Client: My target is a bacterial response regulatory domain-containing protein: MKILVAEDEPLMLMAIEAKLRNEGFEVIGTQDGRQALKSLETIVPDLIITDILMPYTSGLELISIVKSNENKKIPIIVLSGLGQEDTVMEAFQLGADDFITKPFNPTELAVRVKRLLKIPPGQTKKSK

My starting minibinder has 81 residues: MEEYKRRYAELVRLAEELEKDEDFYKLLDMADELIREIEEMERRGEDARKEYAKLHWLINFQETLIEEAIEERRRRSGEHQ

Predicted starting complex, target first:
Amino acid sequence: MKILVAEDEPLMLMAIEAKLRNEGFEVIGTQDGRQALKSLETIVPDLIITDILMPYTSGLELISIVKSNENKKIPIIVLSGLGQEDTVMEAFQLGADDFITKPFNPTELAVRVKRLLKIPPGQTKKSK
Amino acid sequence: MEEYKRRYAELVRLAEELEKDEDFYKLLDMADELIREIEEMERRGEDARKEYAKLHWLINFQETLIEEAIEERRRRSGEHQ
Repeated sequence: MKILVAEDEPLMLMAIEAKLRNEGFEVIGTQDGRQALKSLETIVPDLIITDILMPYTSGLELISIVKSNENKKIPIIVLSGLGQEDTVMEAFQLGADDFITKPFNPTELAVRVKRLLKIPPGQTKKSK
Repeated sequence: MEEYKRRYAELVRLAEELEKDEDFYKLLDMADELIREIEEMERRGEDARKEYAKLHWLINFQETLIEEAIEERRRRSGEHQ
């Protein structure tokens, strides 16, 4: 399964990549929404994780573009910082499927990803 | 700071023992860079509170990854005896 990640903060991106690759996912990391959209021209991920505030193309714009595609329903998790509650609500209005508040721990990340991918507890088991 | 340096050194040791992958070592590099940055900022009398918050989170994140790896290895050892 492929996960596309759009996160402009290198530390956070590396942390997400480290945890999700350890869970057995293929992870495509990008540092802004433009890179994320360009990746979507050549790959079809099973899930997208995006920060809300990114340079150039915002996470909200990314959500809007992806969710307007009627041919493929790709779950989207939004990463939000403290004080971004209104923007998280906007993301859900655009079709976001879940959110994770920064700072987060590795377990929380994996649980939310697996839930949206409909992976039953006990089926892909690096995290047991 | 001395506590974070001690925890960082333990993470390096465990990463070697548990044969952690390149992704984990990239996180260790980021922690080392933060430690050096904070020390330089403090030598200059600068406020490093934001950098300490990042270091705190990163060290905790990596310790959780290590705890998961230890538990996984312990479980696998129990399966083989």

Where do they meet?

Consultant: At a largely hydrophobic target patch around L11, M14, A15, A18, F104 and P106, bordered by charged E9, K19 and R21. The binder covers it with helices 2 and 3. All structures and binding effects here are computed, not measured. Each step mutates the incumbent, the best design so far, and is judged against it.

Client: My colleague thinks L65M, in helix 3, makes binding poorer. Is that true?

Consultant: No, it is predicted to bind more strongly. Methionine lies against target K19 and P106 just as leucine does, while binder W57 gains packing against target F104. The more flexible side chain may let its neighbours settle better. L65M is carried forward.

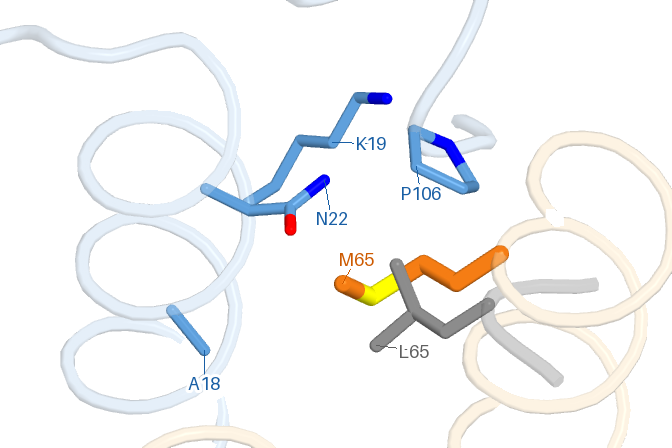
L65M, with the old side chain gray, the new one orange, and target A18, K19, N22 and P106 blue. In every panel, a dashed line is a polar contact in that particular model; the description keeps to bonds found in a majority of the models.

Client: Is K26Q in helix 2, with L58V and F61Y in helix 3, predicted to be better?

Consultant: No, far worse. In the incumbent, K26 rests on target M14, L58 on L11, and F61 between A15, K19 and P106. The variant has no reliable placement. A shorter valine or a buried hydroxyl could be responsible, but the effects are inseparable.

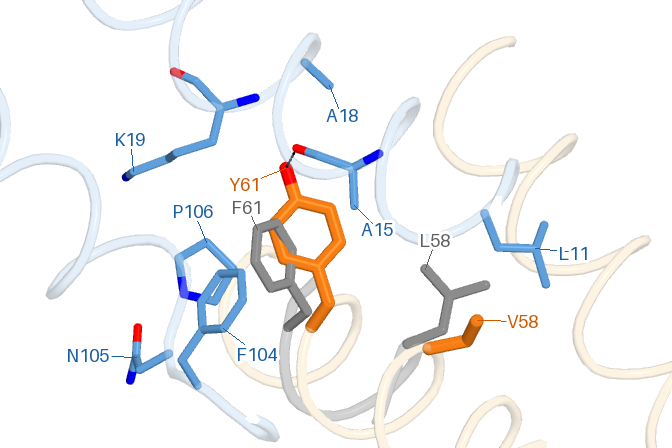
F61Y and L58V near target L11, A15, K19, F104 and P106.

Client: Could K54Y, in helix 3, weaken the interaction?

Consultant: Yes, the predicted loss is large. Lysine forms a salt bridge with target E9, whereas tyrosine only grazes E9 and L11. The ring apparently gives up a charge pair for almost no packing.

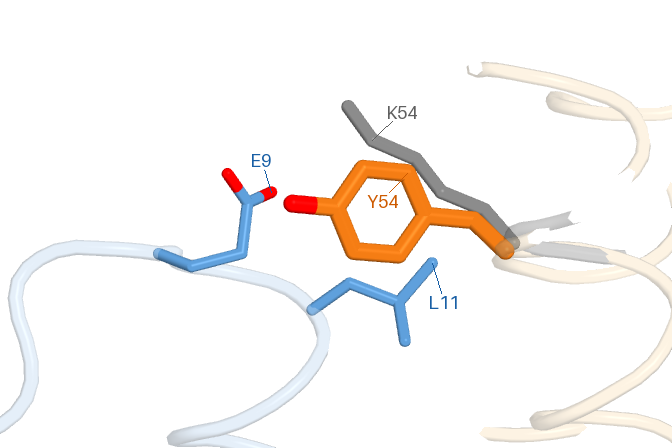
K54Y beside target E9 and L11.

Client: My colleague expects poorer binding from loop mutation D21Q with L27A and M30Q in helix 2. Do you agree?

Consultant: Yes, it is predicted to be much poorer. D21 only brushes target N22, but L27 and M30 together cover target L11, M14, A15 and A18. No convincing complex emerges, plausibly because shrinking one and making the other polar strips that hydrophobic cover.

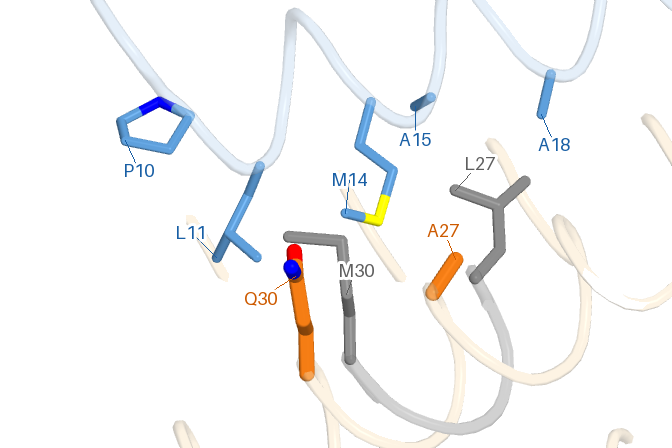
M30Q and L27A facing target L11, M14, A15 and A18.

Client: Do F61W, T64L and E68L, all in helix 3, make a better binder?

Consultant: No, it is predicted worse. Tryptophan adds a hydrogen bond to the target's A15 backbone and reaches L109, while binder L64 adds target N105. However, E68L removes a salt bridge with target K19 and a hydrogen bond to T107, and binder W57 loses its packing on F104. Those losses may outweigh the gains.

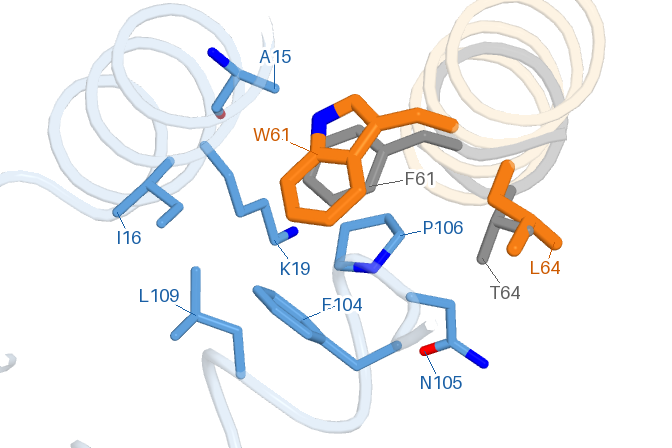
F61W and T64L among target A15, K19, N105, P106 and L109.

Client: Could Y8R in helix 1, with F61W and T64I, weaken binding?

Consultant: Unlikely; it is predicted to strengthen it. W61 keeps phenylalanine's contacts, adds target I16 and L109, and donates a hydrogen bond to the A15 backbone, which phenylalanine cannot do. I64 touches target N105 as well as P106. Position 8 has no lasting contact either way, and W57 again loses its F104 packing. Retaining binder E68 may explain the contrast with the previous step, though no mutation is isolated. All three join the incumbent.

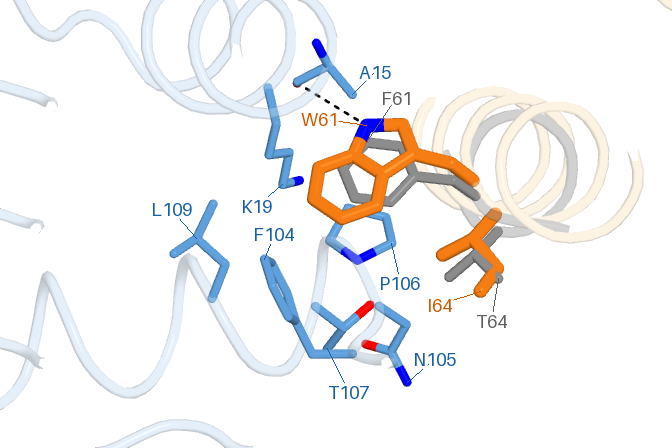
F61W and T64I among target A15, F104, N105, P106 and L109.

Client: Is my colleague justified in expecting poorer binding from W61L?

Consultant: Yes, the prediction is far poorer, with no dependable binding arrangement. Tryptophan spans the target from A15 and I16 across to P106 and L109. Leucine probably underfills that space, and its side chain cannot supply the hydrogen bond.

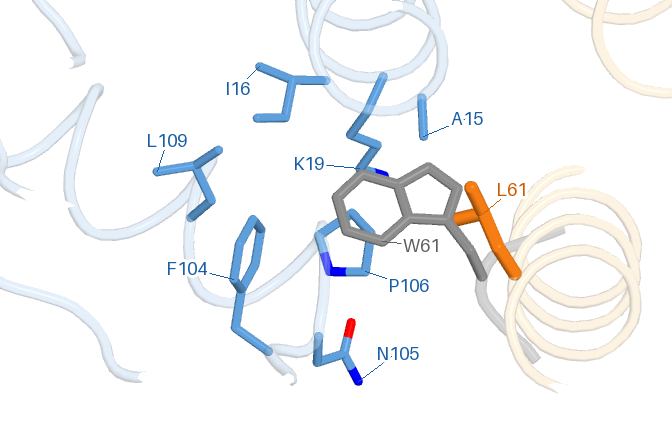
W61L surrounded by target A15, I16, F104, P106 and L109.

Client: Is D23I in helix 2, with I64Q and E68L, predicted to be an improvement?

Consultant: No, it is much worse, and its position on the target is uncertain. The mutations remove the acidic partners of target R21 and K19 and make the side chain over P106 polar. Any of these could contribute.

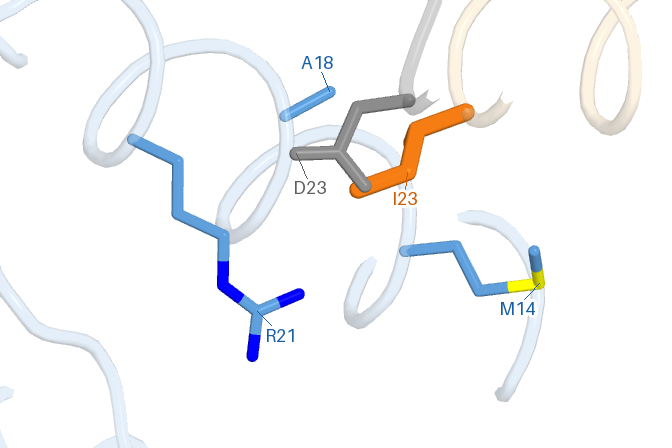
D23I near target M14, A18 and R21.

Client: Could Q62L, in helix 3, weaken the interaction?

Consultant: Unlikely; predicted binding stays similar. Neither side chain consistently touches the target. Elsewhere, binder K20 gains a hydrogen bond to target N22, while K54 loses its bridge to E9 and W61 its contact with I16. These shifts may offset each other. The incumbent stays.

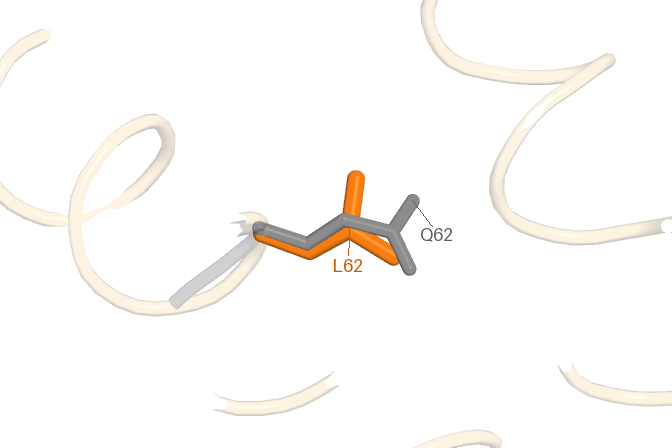
Q62L, with no target residue close enough to draw.

Client: My colleague suspects D23M, L27Q and K54R together bind more poorly. Your opinion?

Consultant: The prediction agrees, by a wide margin. R54 preserves the bridge to target E9. But M23 keeps only target A18, losing R21, and Q27 keeps only M14, losing A15 and A18. Binder W61 also loses its hydrogen bond and L109 contact, suggesting that the disturbance spreads across the interface.

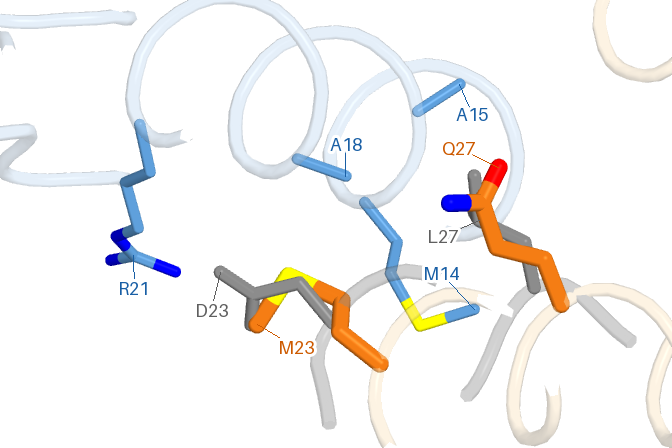
L27Q and D23M opposite target M14, A15, A18 and R21.

Client: Is the variant with D23L, L27F and K54W the better binder?

Consultant: No, it is predicted far worse and finds no clear fit. The charges that pair with target R21 and E9 are gone, and phenylalanine may crowd the target's A15 and A18, where leucine sits. Extra hydrophobic bulk does not appear to compensate.

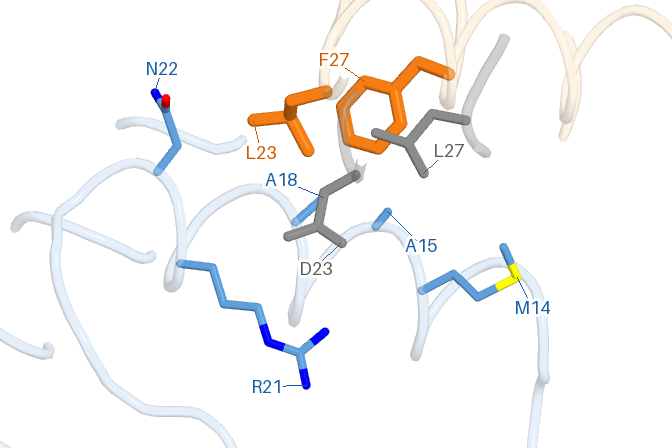
L27F and D23L beside target M14, A15, A18 and R21.

Client: Could D23A alone weaken binding?

Consultant: Yes, a large drop is predicted. Alanine still touches target A18 but cannot pair with R21, and a new hydrogen bond from binder K20 to target N22 does not rescue it. This single mutation points to the salt bridge as aspartate's main contribution.

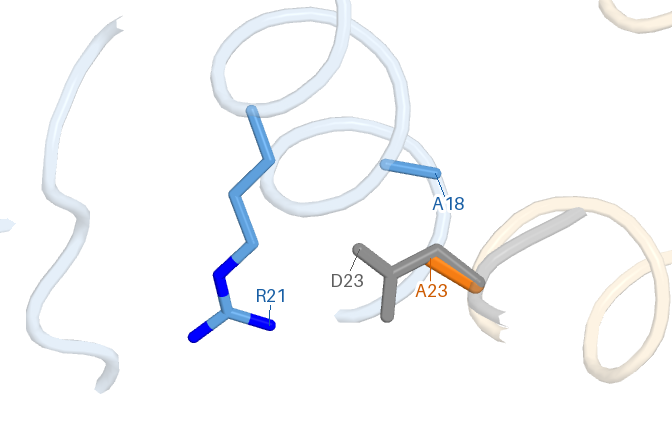
D23A with target A18 and R21.

Client: My colleague thinks L14G in helix 1, E19G in a loop and N60S in helix 3 reduce binding. Do they?

Consultant: No, computed binding is comparable. None of these binder positions holds a target contact before or after, which probably explains the tolerance. They are not kept.

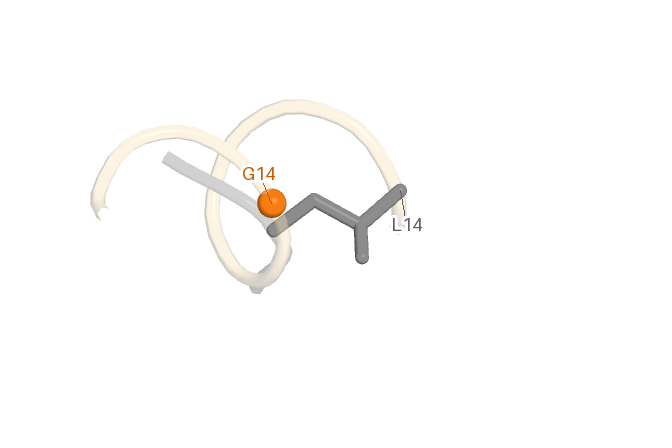
Binder mutation L14G, with no target residue within drawing distance.

Client: Is Y25H, in helix 2, predicted to be better?

Consultant: No, about the same, so Y25 stays. Although this helix lines the interface, neither ring engages the target steadily.

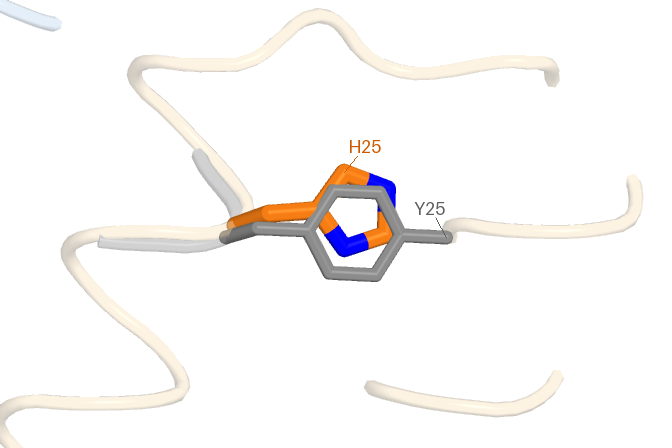
Y25H, with no target residue near enough to show.

Client: Could D23F, W57I and W61L weaken the interaction?

Consultant: Yes, severely in the prediction, which leaves the complex unresolved. W57, in helix 3, covers target L11, M12 and A15 and hydrogen-bonds to the F104 backbone. Replacing both tryptophans removes two broad rings and their hydrogen bond donors, while D23F removes target R21's partner. The share due to W57I is unknown.

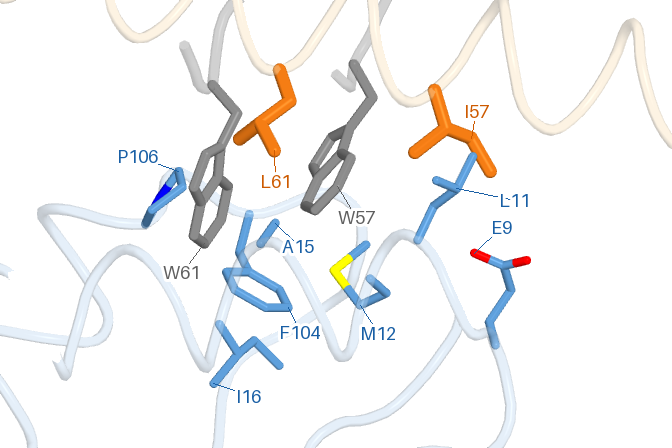
W61L and W57I near target L11, M12, A15, F104 and P106.

Client: My colleague expects K26L, L58Y and M65Y to bind more poorly. Is that so?

Consultant: Yes, the predicted binding is far weaker. K26 and L58 normally meet target M14 and L11, and M65 lies against K19, N22 and P106. The tyrosines may be too bulky, but without a trustworthy bound structure that remains a guess.

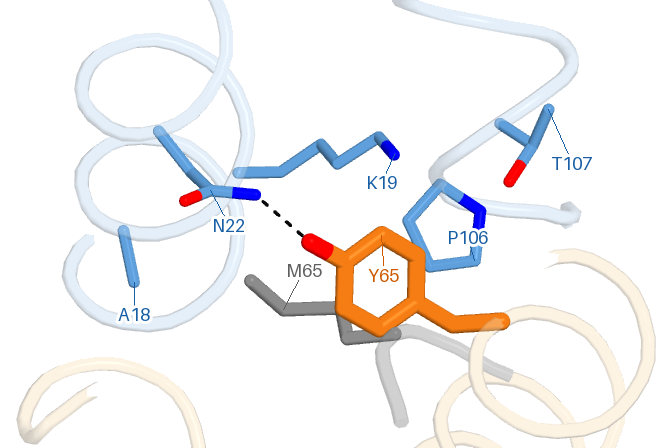
M65Y beside target K19, N22 and P106.

Client: Does D23R, with M65L and E72R in helix 3, give a better binder?

Consultant: No, it is predicted much worse, with no settled binding mode. D23R puts a positive charge where target R21 had an acidic partner, so repulsion is plausible. M65L reverses an earlier gain, while E72 has no regular contact to lose.

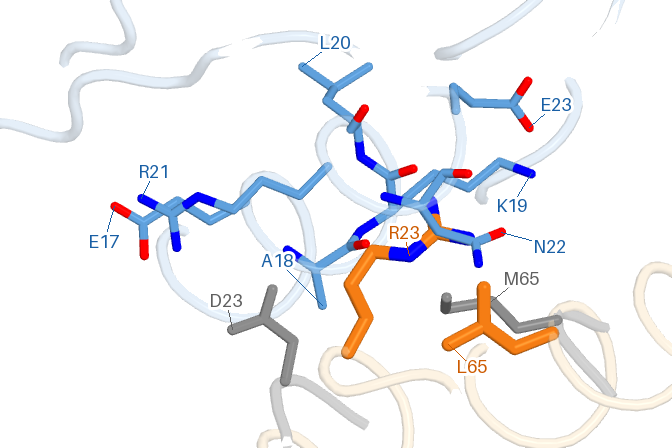
M65L and D23R, laid onto the earlier design's pose, near target A18, K19, R21 and N22.

Client: Could K20M in the loop, with I64T and S77R in helix 3, weaken binding?

Consultant: Unlikely; it is expected to stay similar. M20 loses a glancing touch with target N22, T64 keeps P106 but loses N105, and position 77 remains unengaged. This hints that F61W matters more than T64I in their shared gain. The incumbent stays.

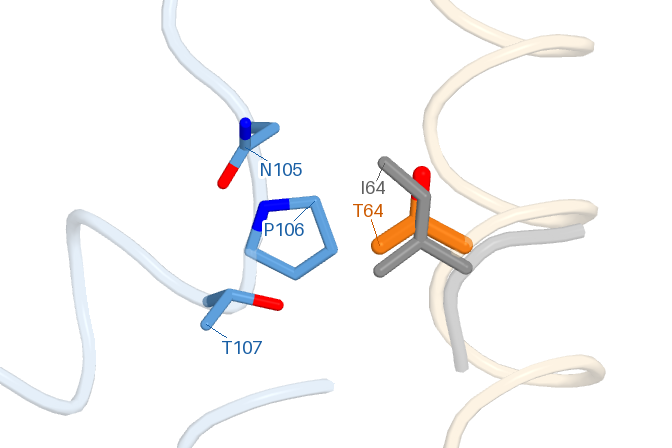
I64T next to target N105, P106 and T107.

Client: Which design is best overall?

Consultant: The one carrying Y8R, F61W, T64I and L65M. Its interface is confidently modelled, and it is predicted to bind far better than the start: MEEYKRRRAELVRLAEELEKDEDFYKLLDMADELIREIEEMERRGEDARKEYAKLHWLINWQEIMIEEAIEERRRRSGEHQ

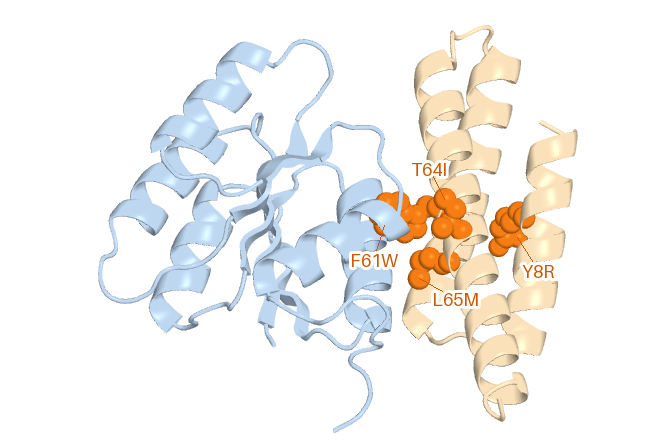
The final complex, with the target pale blue, the binder pale orange, and side chains that differ from the start as orange spheres.

Client: So what does this target want from a binder?

Consultant: The predictions favor a hydrophobic centre flanked by matched charges. At binder position 61 they favor tryptophan, which packs widely and hydrogen-bonds to the target backbone, and at 65 methionine over leucine. W57, L27, M30, L58 and K26 cover the target helix from L11 to A18, although the evidence for each comes from combined mutations. Position 64 appears to accept isoleucine or threonine.

Around the edge, they favor acidic D23 opposite target R21 and, less certainly, E68 opposite K19. Lysine suits position 54 far better than tyrosine, though its bridge to E9 disappears in one comparable variant. They argue against trading these charges for hydrophobic bulk, shrinking the central rings, or making the hydrophobic face of helix 2 polar.